The starting design is a 79-residue minibinder that lays three strands and a helix against a flavodoxin from Sphaerochaeta. Structures and outcomes here are all computed rather than measured, so any effect on binding is a prediction that may not hold.

Target: MDIAVVYYSLEGHTDFIARKIWEQTGAVPIRLFPKKEFPNDGFKKYFWCGKSSMFHEKPELSNEPLQLDTYDTIVVGTPTWAGSMTSPIRSFLAKENLKGKQVYLFACNSGGKDDKCFAQMSKYLEDNTLKGWASFNQPTEENFETMKGEFDRFCEAIQAGKQYP

Starting binder: MKYNFEIKIRAYPDESGKEIIFYPTVHSKEIDRYVHFLIPGPSSYDEKIKNWKRKQMRKRNFSPKTIEQVLERILELIQ

Computed backbone of the complex, before any changes:
Amino acid sequence: MDIAVVYYSLEGHTDFIARKIWEQTGAVPIRLFPKKEFPNDGFKKYFWCGKSSMFHEKPELSNEPLQLDTYDTIVVGTPTWAGSMTSPIRSFLAKENLKGKQVYLFACNSGGKDDKCFAQMSKYLEDNTLKGWASFNQPTEENFETMKGEFDRFCEAIQAGKQYP
Amino acid sequence: MKYNFEIKIRAYPDESGKEIIFYPTVHSKEIDRYVHFLIPGPSSYDEKIKNWKRKQMRKRNFSPKTIEQVLERILELIQ
């Protein structure tokens, strides 16, 4: 069973969770890189990231071909921007048109609810088996212990091919 | 020297801003296959992590010679 974690990260929180999943499960981390970088400073960050998510933009990605044919399980991770998936993740889901995969989702939020984000992502995943999703609030090395129980159960479900929760 | 593969390396700060994460993507020209890796800081490129990368490349039909050349080239590029 081969697992890939496809994700985007701006502030590093989603990258942190993807790295932990790699360390715990051996899942291959595949980070998305938009051709035009989003700003990661001050007001510009909130303005352009919010606009991108609000208008459902699908920016071009600079990634080489992902070749996901070798993975049975795909974990998709996104920060939430304005309650939605980030636009690089939207581009990925639209372009790759995944079929026949077991899929798990996770979101890294700043305190809001991620239900809208997961509902929007699921629209791209109709030809797959969606096995569940998890939310993590601004994960860092400092606070990870507070969410470790949920994280471990999420990884256990992924490795066993079971629904989460 | 002309390799039968290409490596593109992206680098970005970790969540703390104190470490650089390297993300090499390797393309084997011979078999037209891509593999992706994550190296959270140069000190993490130890034998355990290299063995994991060998396993991933073997699964995608990289030859043993290419695998070792890739691992050596990645080390050169992240220093």

The binder's strands cover the target's I30, R31 and F33 and a loop running from S62 to D69. Its helix rests on the target's W22 and V28 and reaches D2, T70 and Y71. Each variant alters the binder and is compared with the incumbent, the best design so far.

What does R10→V do in the first strand, where arginine packs on the target's F33, hydrogen-bonds to S62 and forms a salt bridge with E64?

Result: The change is predicted to be harmless, and the incumbent stays. Valine keeps only the F33 contact. The binder's K8 picks up a hydrogen bond to the S62 backbone, which may compensate.

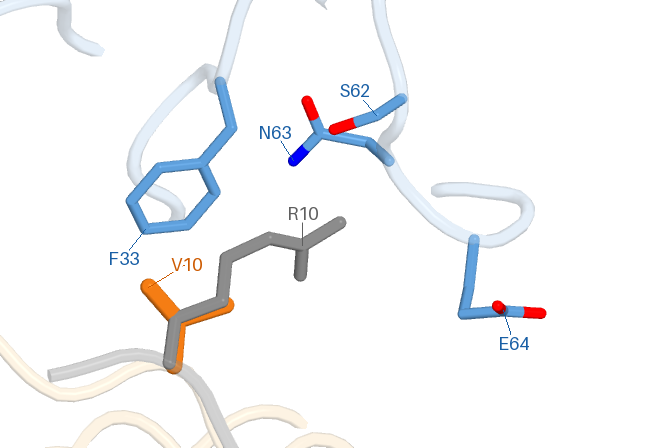
R10→V beside the target's F33, S62 and E64, with the old side chain gray, the new one orange and target residues blue. Throughout, dashed lines are the polar contacts of just the one model drawn; the text counts only contacts that most of the models share.

What about R10→K with Y12→W, replacing that arginine and a tyrosine that hydrogen-bonds to the target's D15 and packs on D15, R31 and F33?

Result: The variant scores level with the incumbent and is set aside. Tryptophan reproduces the tyrosine's contacts, while lysine keeps only F33. Again, R10's polar contacts look dispensable.

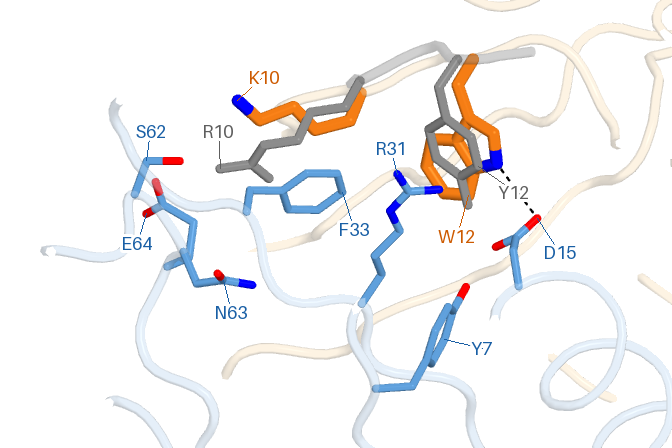
R10→K and Y12→W near the target's D15, R31, F33 and E64.

How do Y34→E and Q56→E fare together? Y34, in the third strand, packs on the target's E64, P65 and Q67, while Q56, in the helix, only grazes V28.

Result: The pair ranks far worse. The binder's E34 keeps a backbone hydrogen bond to Q67, but loses packing on P65 and Q67 and puts a negative charge beside the target's E64. That is a plausible cause, though neither change is tested alone.

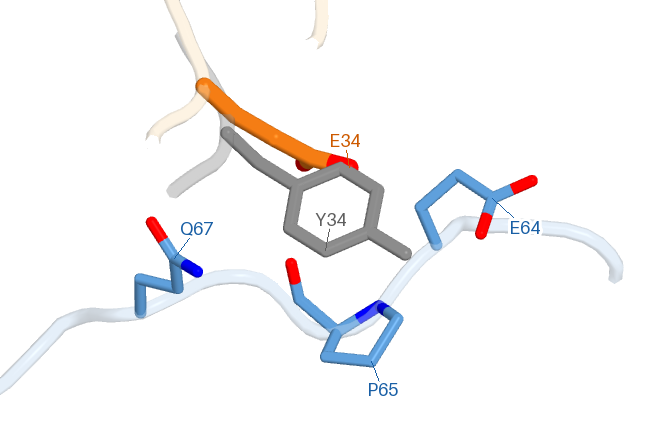
Y34→E beside the target's E64, P65 and Q67.

What comes of T25→K with R60→Y? T25, in the second strand, packs on the target's E64, and R60, in the helix, hydrogen-bonds to T70 and Y71.

Result: This variant scores far below the incumbent. Lysine forms a salt bridge with E64 as the binder's R10 loses its own, and tyrosine holds T70 but not Y71. Either change could be responsible.

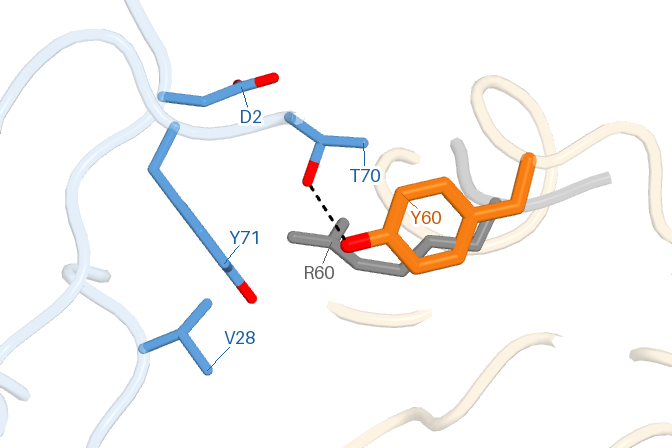
R60→Y near the target's T70 and Y71.

And what does T25→K do alone, replacing the threonine against the target's E64?

Result: It is predicted to be very harmful. Lysine now hardly reaches the target, and the binder's K8 and R10 both lose their salt bridges with E64. A third long, positive side chain may crowd this spot. This change could account for the previous outcome, leaving the effect of R60→Y unknown.

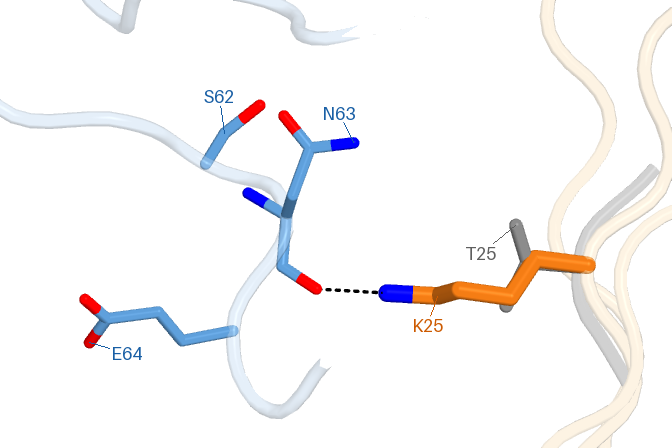
T25→K near the target's S62, N63 and E64.

What happens with I49→E, where the helix's isoleucine packs on the target's W22?

Result: The ranking is essentially unchanged, so the incumbent stays. Glutamate also packs on W22, suggesting that the carbon stem of a polar side chain is enough here.

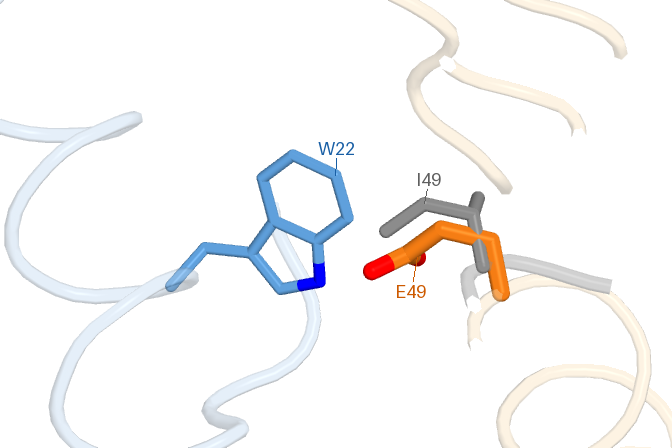
I49→E against the target's W22.

What is the effect of Y23→F in the second strand? The tyrosine packs on the target's I30, R31 and F33 and hydrogen-bonds to the R31 backbone.

Result: Removing the hydroxyl is predicted to be harmless, and the incumbent stands. Phenylalanine loses the hydrogen bond but keeps all the packing, so the ring is probably the useful part.

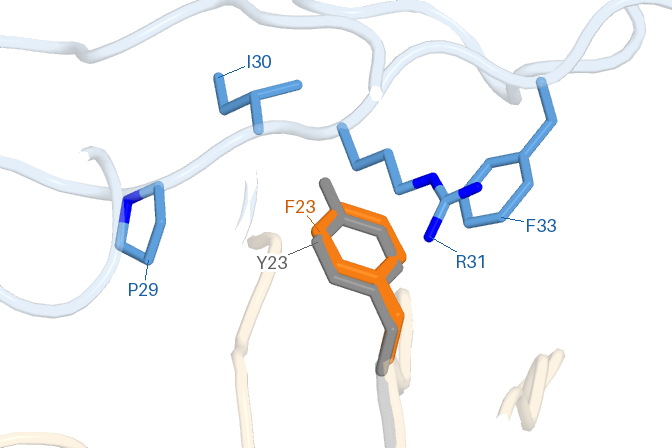
Y23→F among the target's I30, R31 and F33.

How does T25→V combine with W52→L? The threonine touches the target's E64, and the helix's tryptophan packs on W22 and V28.

Result: The combination ranks worse. Valine still packs on E64, but leucine loses V28 and only brushes W22, which the binder's P40 also stops packing against. The lost ring surface is the likelier cause.

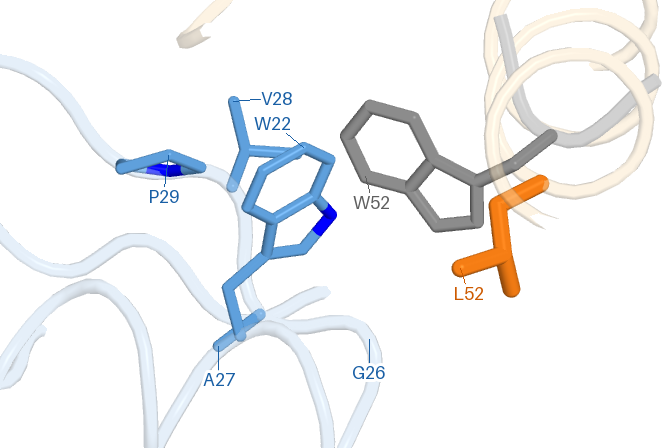
W52→L near the target's W22 and V28.

What follows from K59→P, at a helix lysine that forms a salt bridge with the target's D2?

Result: The variant falls far below the incumbent, and its position on the target cannot be modelled reliably. Proline removes the charge and also tends to break helices, so the damage may go beyond the salt bridge.

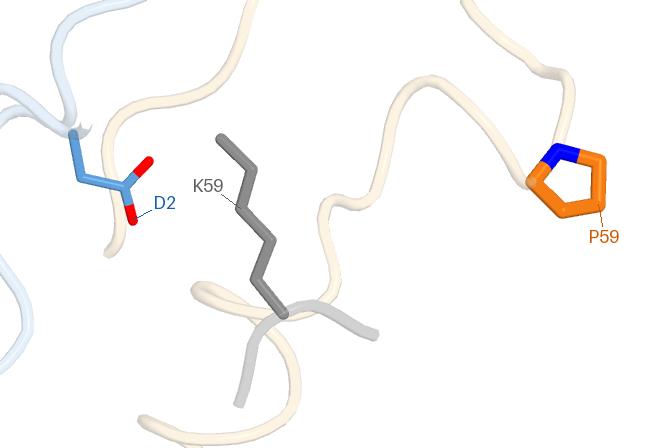
K59→P near the target's D2, with the variant laid onto the earlier design's pose.

What does T25→V do by itself, at the contact with the target's E64?

Result: It scores about the same as the incumbent and is not kept. Valine, close to threonine in size and shape, preserves the packing. This points to W52→L as the costly half of the earlier pair.

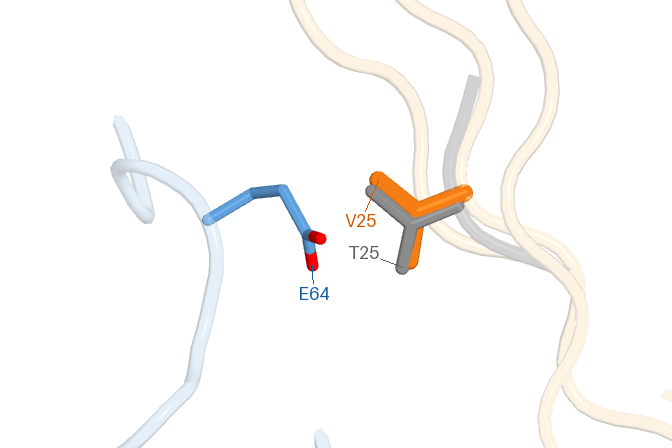
T25→V beside the target's E64.

What about Y23→E with W52→H, replacing the rings that cover the target's I30, R31 and F33 and its W22 and V28?

Result: Together they are predicted to be very harmful, and no dependable pose emerges. Shrinking two large aromatic side chains and making them more polar probably weakens both patches, but their shares cannot be separated.

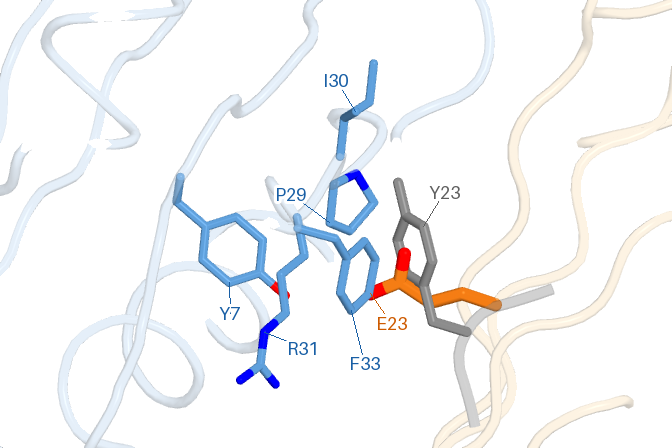
Y23→E near the target's I30, R31 and F33.

How does R10→Q fare with Y23→F? Both original residues pack on the target's F33, with R10 also bonding to S62 and E64, and Y23 to the R31 backbone.

Result: The variant ranks alongside the incumbent, which stays. Glutamine keeps F33 and a hydrogen bond to S62, while phenylalanine packs on R31 and F33. Continued coverage of F33 may be why both are tolerated.

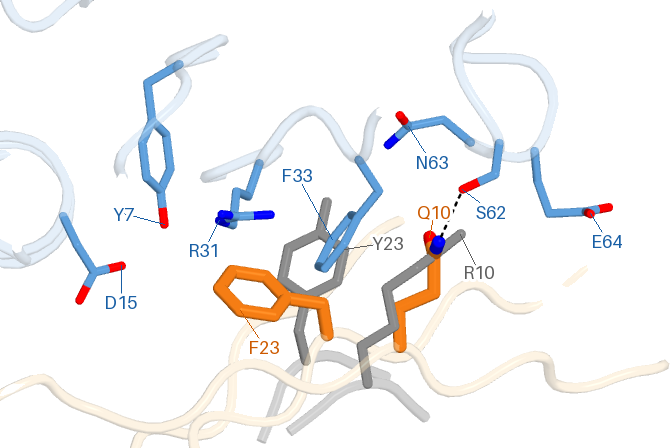
R10→Q and Y23→F around the target's R31, F33 and S62.

What do D32→I and R33→K do in the third strand? D32 hydrogen-bonds through its backbone to the target's Q67, and R33 forms a salt bridge with D69.

Result: They score below the incumbent. Isoleucine preserves the backbone bond, but lysine no longer pairs with D69. Arginine's longer reach may matter, although the isoleucine could also contribute.

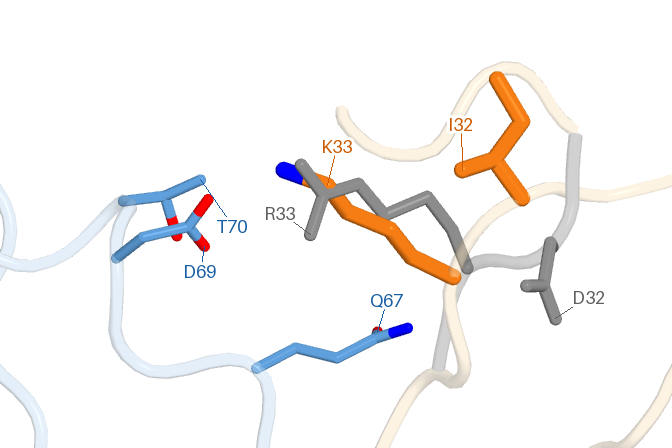
D32→I and R33→K near the target's Q67 and D69.

What happens when R10→Y joins I49→Q, replacing the arginine at the target's F33, S62 and E64 and the isoleucine on W22?

Result: This variant ranks better and becomes the incumbent, carrying both changes forward. Tyrosine gives up the salt bridge but keeps the F33 packing and S62 hydrogen bonds, and glutamine still packs on W22. The binder's K8 gains a bond to the S62 backbone, and Y23 takes over from Y12 in bonding to the target's D15. An aromatic neighbor may suit F33, but neither change earns the credit alone.

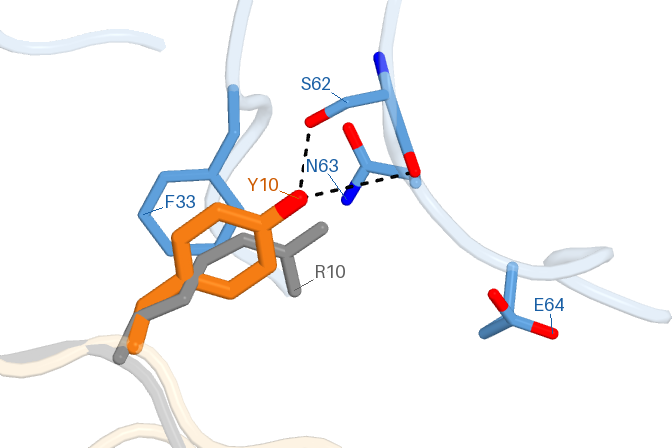
R10→Y beside the target's F33, S62 and E64.

What does Y12→K do, now that this tyrosine packs on the target's R31, F33 and E37 and hydrogen-bonds to E37?

Result: The change is predicted to be helpful and joins the incumbent. Lysine still packs on R31 and F33 and forms a salt bridge with E37. Its flexible stem and charged tip seem to suit a ring lying near an acid.

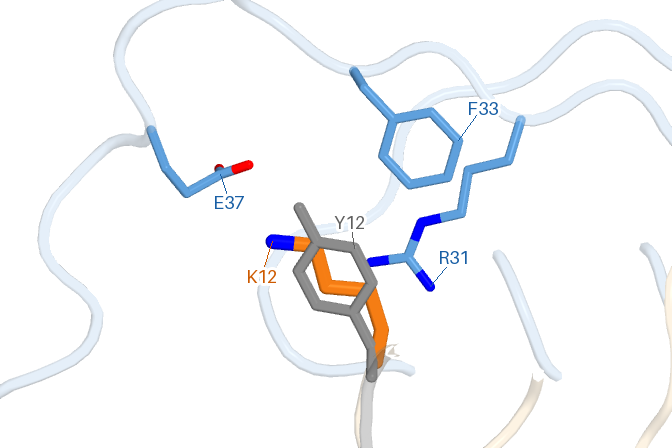
Y12→K among the target's R31, F33 and E37.

How do K8→W and D32→S fare? K8, in the first strand, bonds to the target's S62 backbone and forms a salt bridge with E64, while D32's backbone bonds to Q67.

Result: The pair scores far below the incumbent. The binder shifts, tryptophan keeps only packing on E64, and the binder's K12 loses its salt bridge with E37. Serine retains the backbone bond, so the bulky, uncharged tryptophan is the likelier, though unproven, cause.

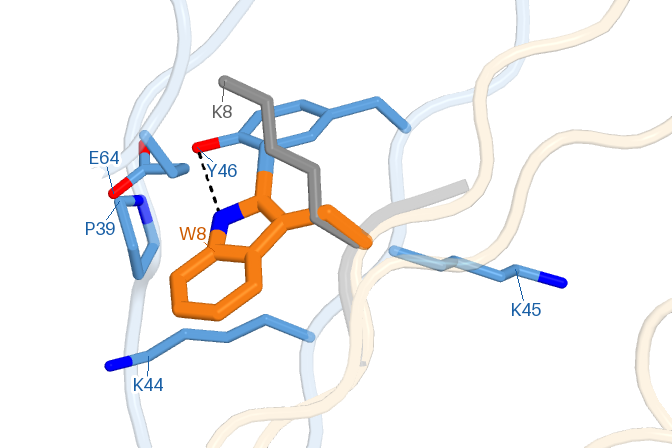
K8→W with the target's K44, Y46 and E64, the old binder laid onto the new pose.

What comes of Y10→R with K12→L? Both current residues pack on the target's F33, with Y10 also bonding to S62 and K12 contacting R31 and E37.

Result: The variant scores on a par with the incumbent and is not adopted. Arginine matches the tyrosine's contacts, while leucine keeps only F33. Neither Y10's ring nor K12's salt bridge appears essential, so the contacts do not fully explain the earlier gains.

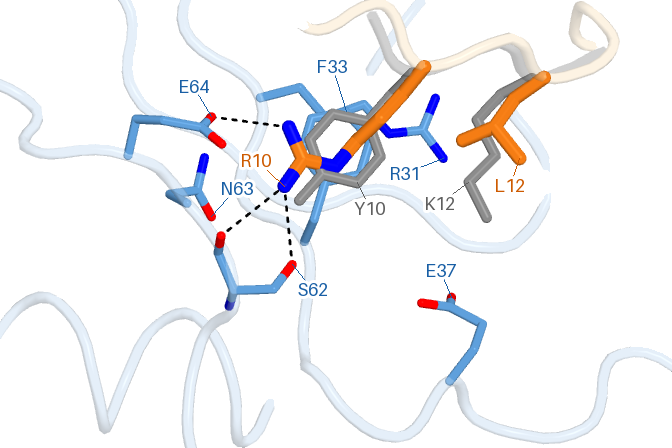
Y10→R and K12→L near the target's F33, E37 and S62.

What is the effect of R60→M, where arginine both packs on and hydrogen-bonds to the target's T70 and Y71?

Result: It ranks far worse. Methionine makes no lasting contact with the target, and the binder's K8 and Y10 each lose a hydrogen bond to S62. Arginine's polar tip probably anchors this part of the helix in a way methionine cannot.

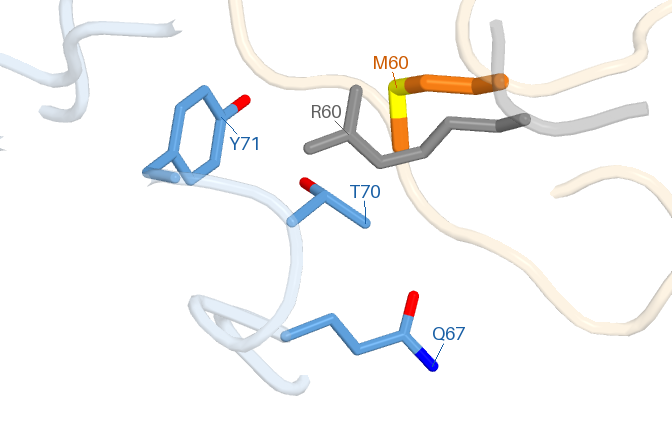
R60→M near the target's Q67, T70 and Y71.

The best design overall carries R10→Y, Y12→K and I49→Q. It ranks far better than the start, and its interface is predicted with confidence.

Final binder: MKYNFEIKIYAKPDESGKEIIFYPTVHSKEIDRYVHFLIPGPSSYDEKQKNWKRKQMRKRNFSPKTIEQVLERILELIQ

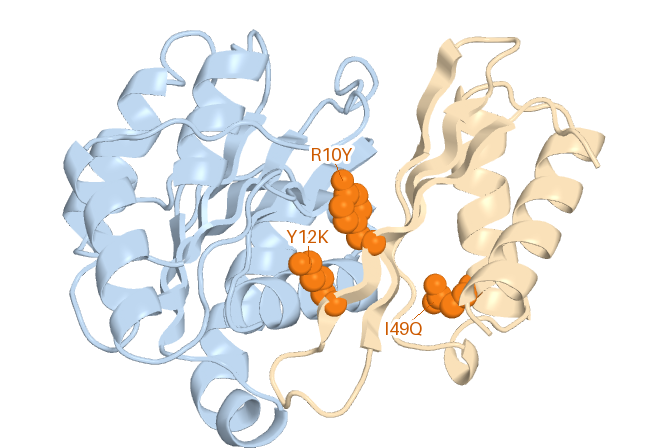
The final complex, with the target pale blue, the binder pale orange and the side chains that differ from the start as orange spheres.

Against this target, the predictions favor large rings at binder positions 23 and 52: tyrosine or phenylalanine over the target's R31 and F33, and tryptophan over W22 and V28. They favor arginine at 60 for T70 and Y71, and a small side chain, threonine or valine, at 25 beside E64. On less direct evidence, they support keeping K8 and Y34 by the target's E64, R33 by D69 and K59 by D2.

Binder positions 10, 12 and 49 are more forgiving. The best-ranked combination is tyrosine on the target's F33 and S62, lysine reaching E37, and glutamine on W22. The predictions disfavor lysine at 25, proline at 59 and methionine at 60, and suggest avoiding an acid at 34, tryptophan at 8, or smaller replacements for the rings at 23 and 52.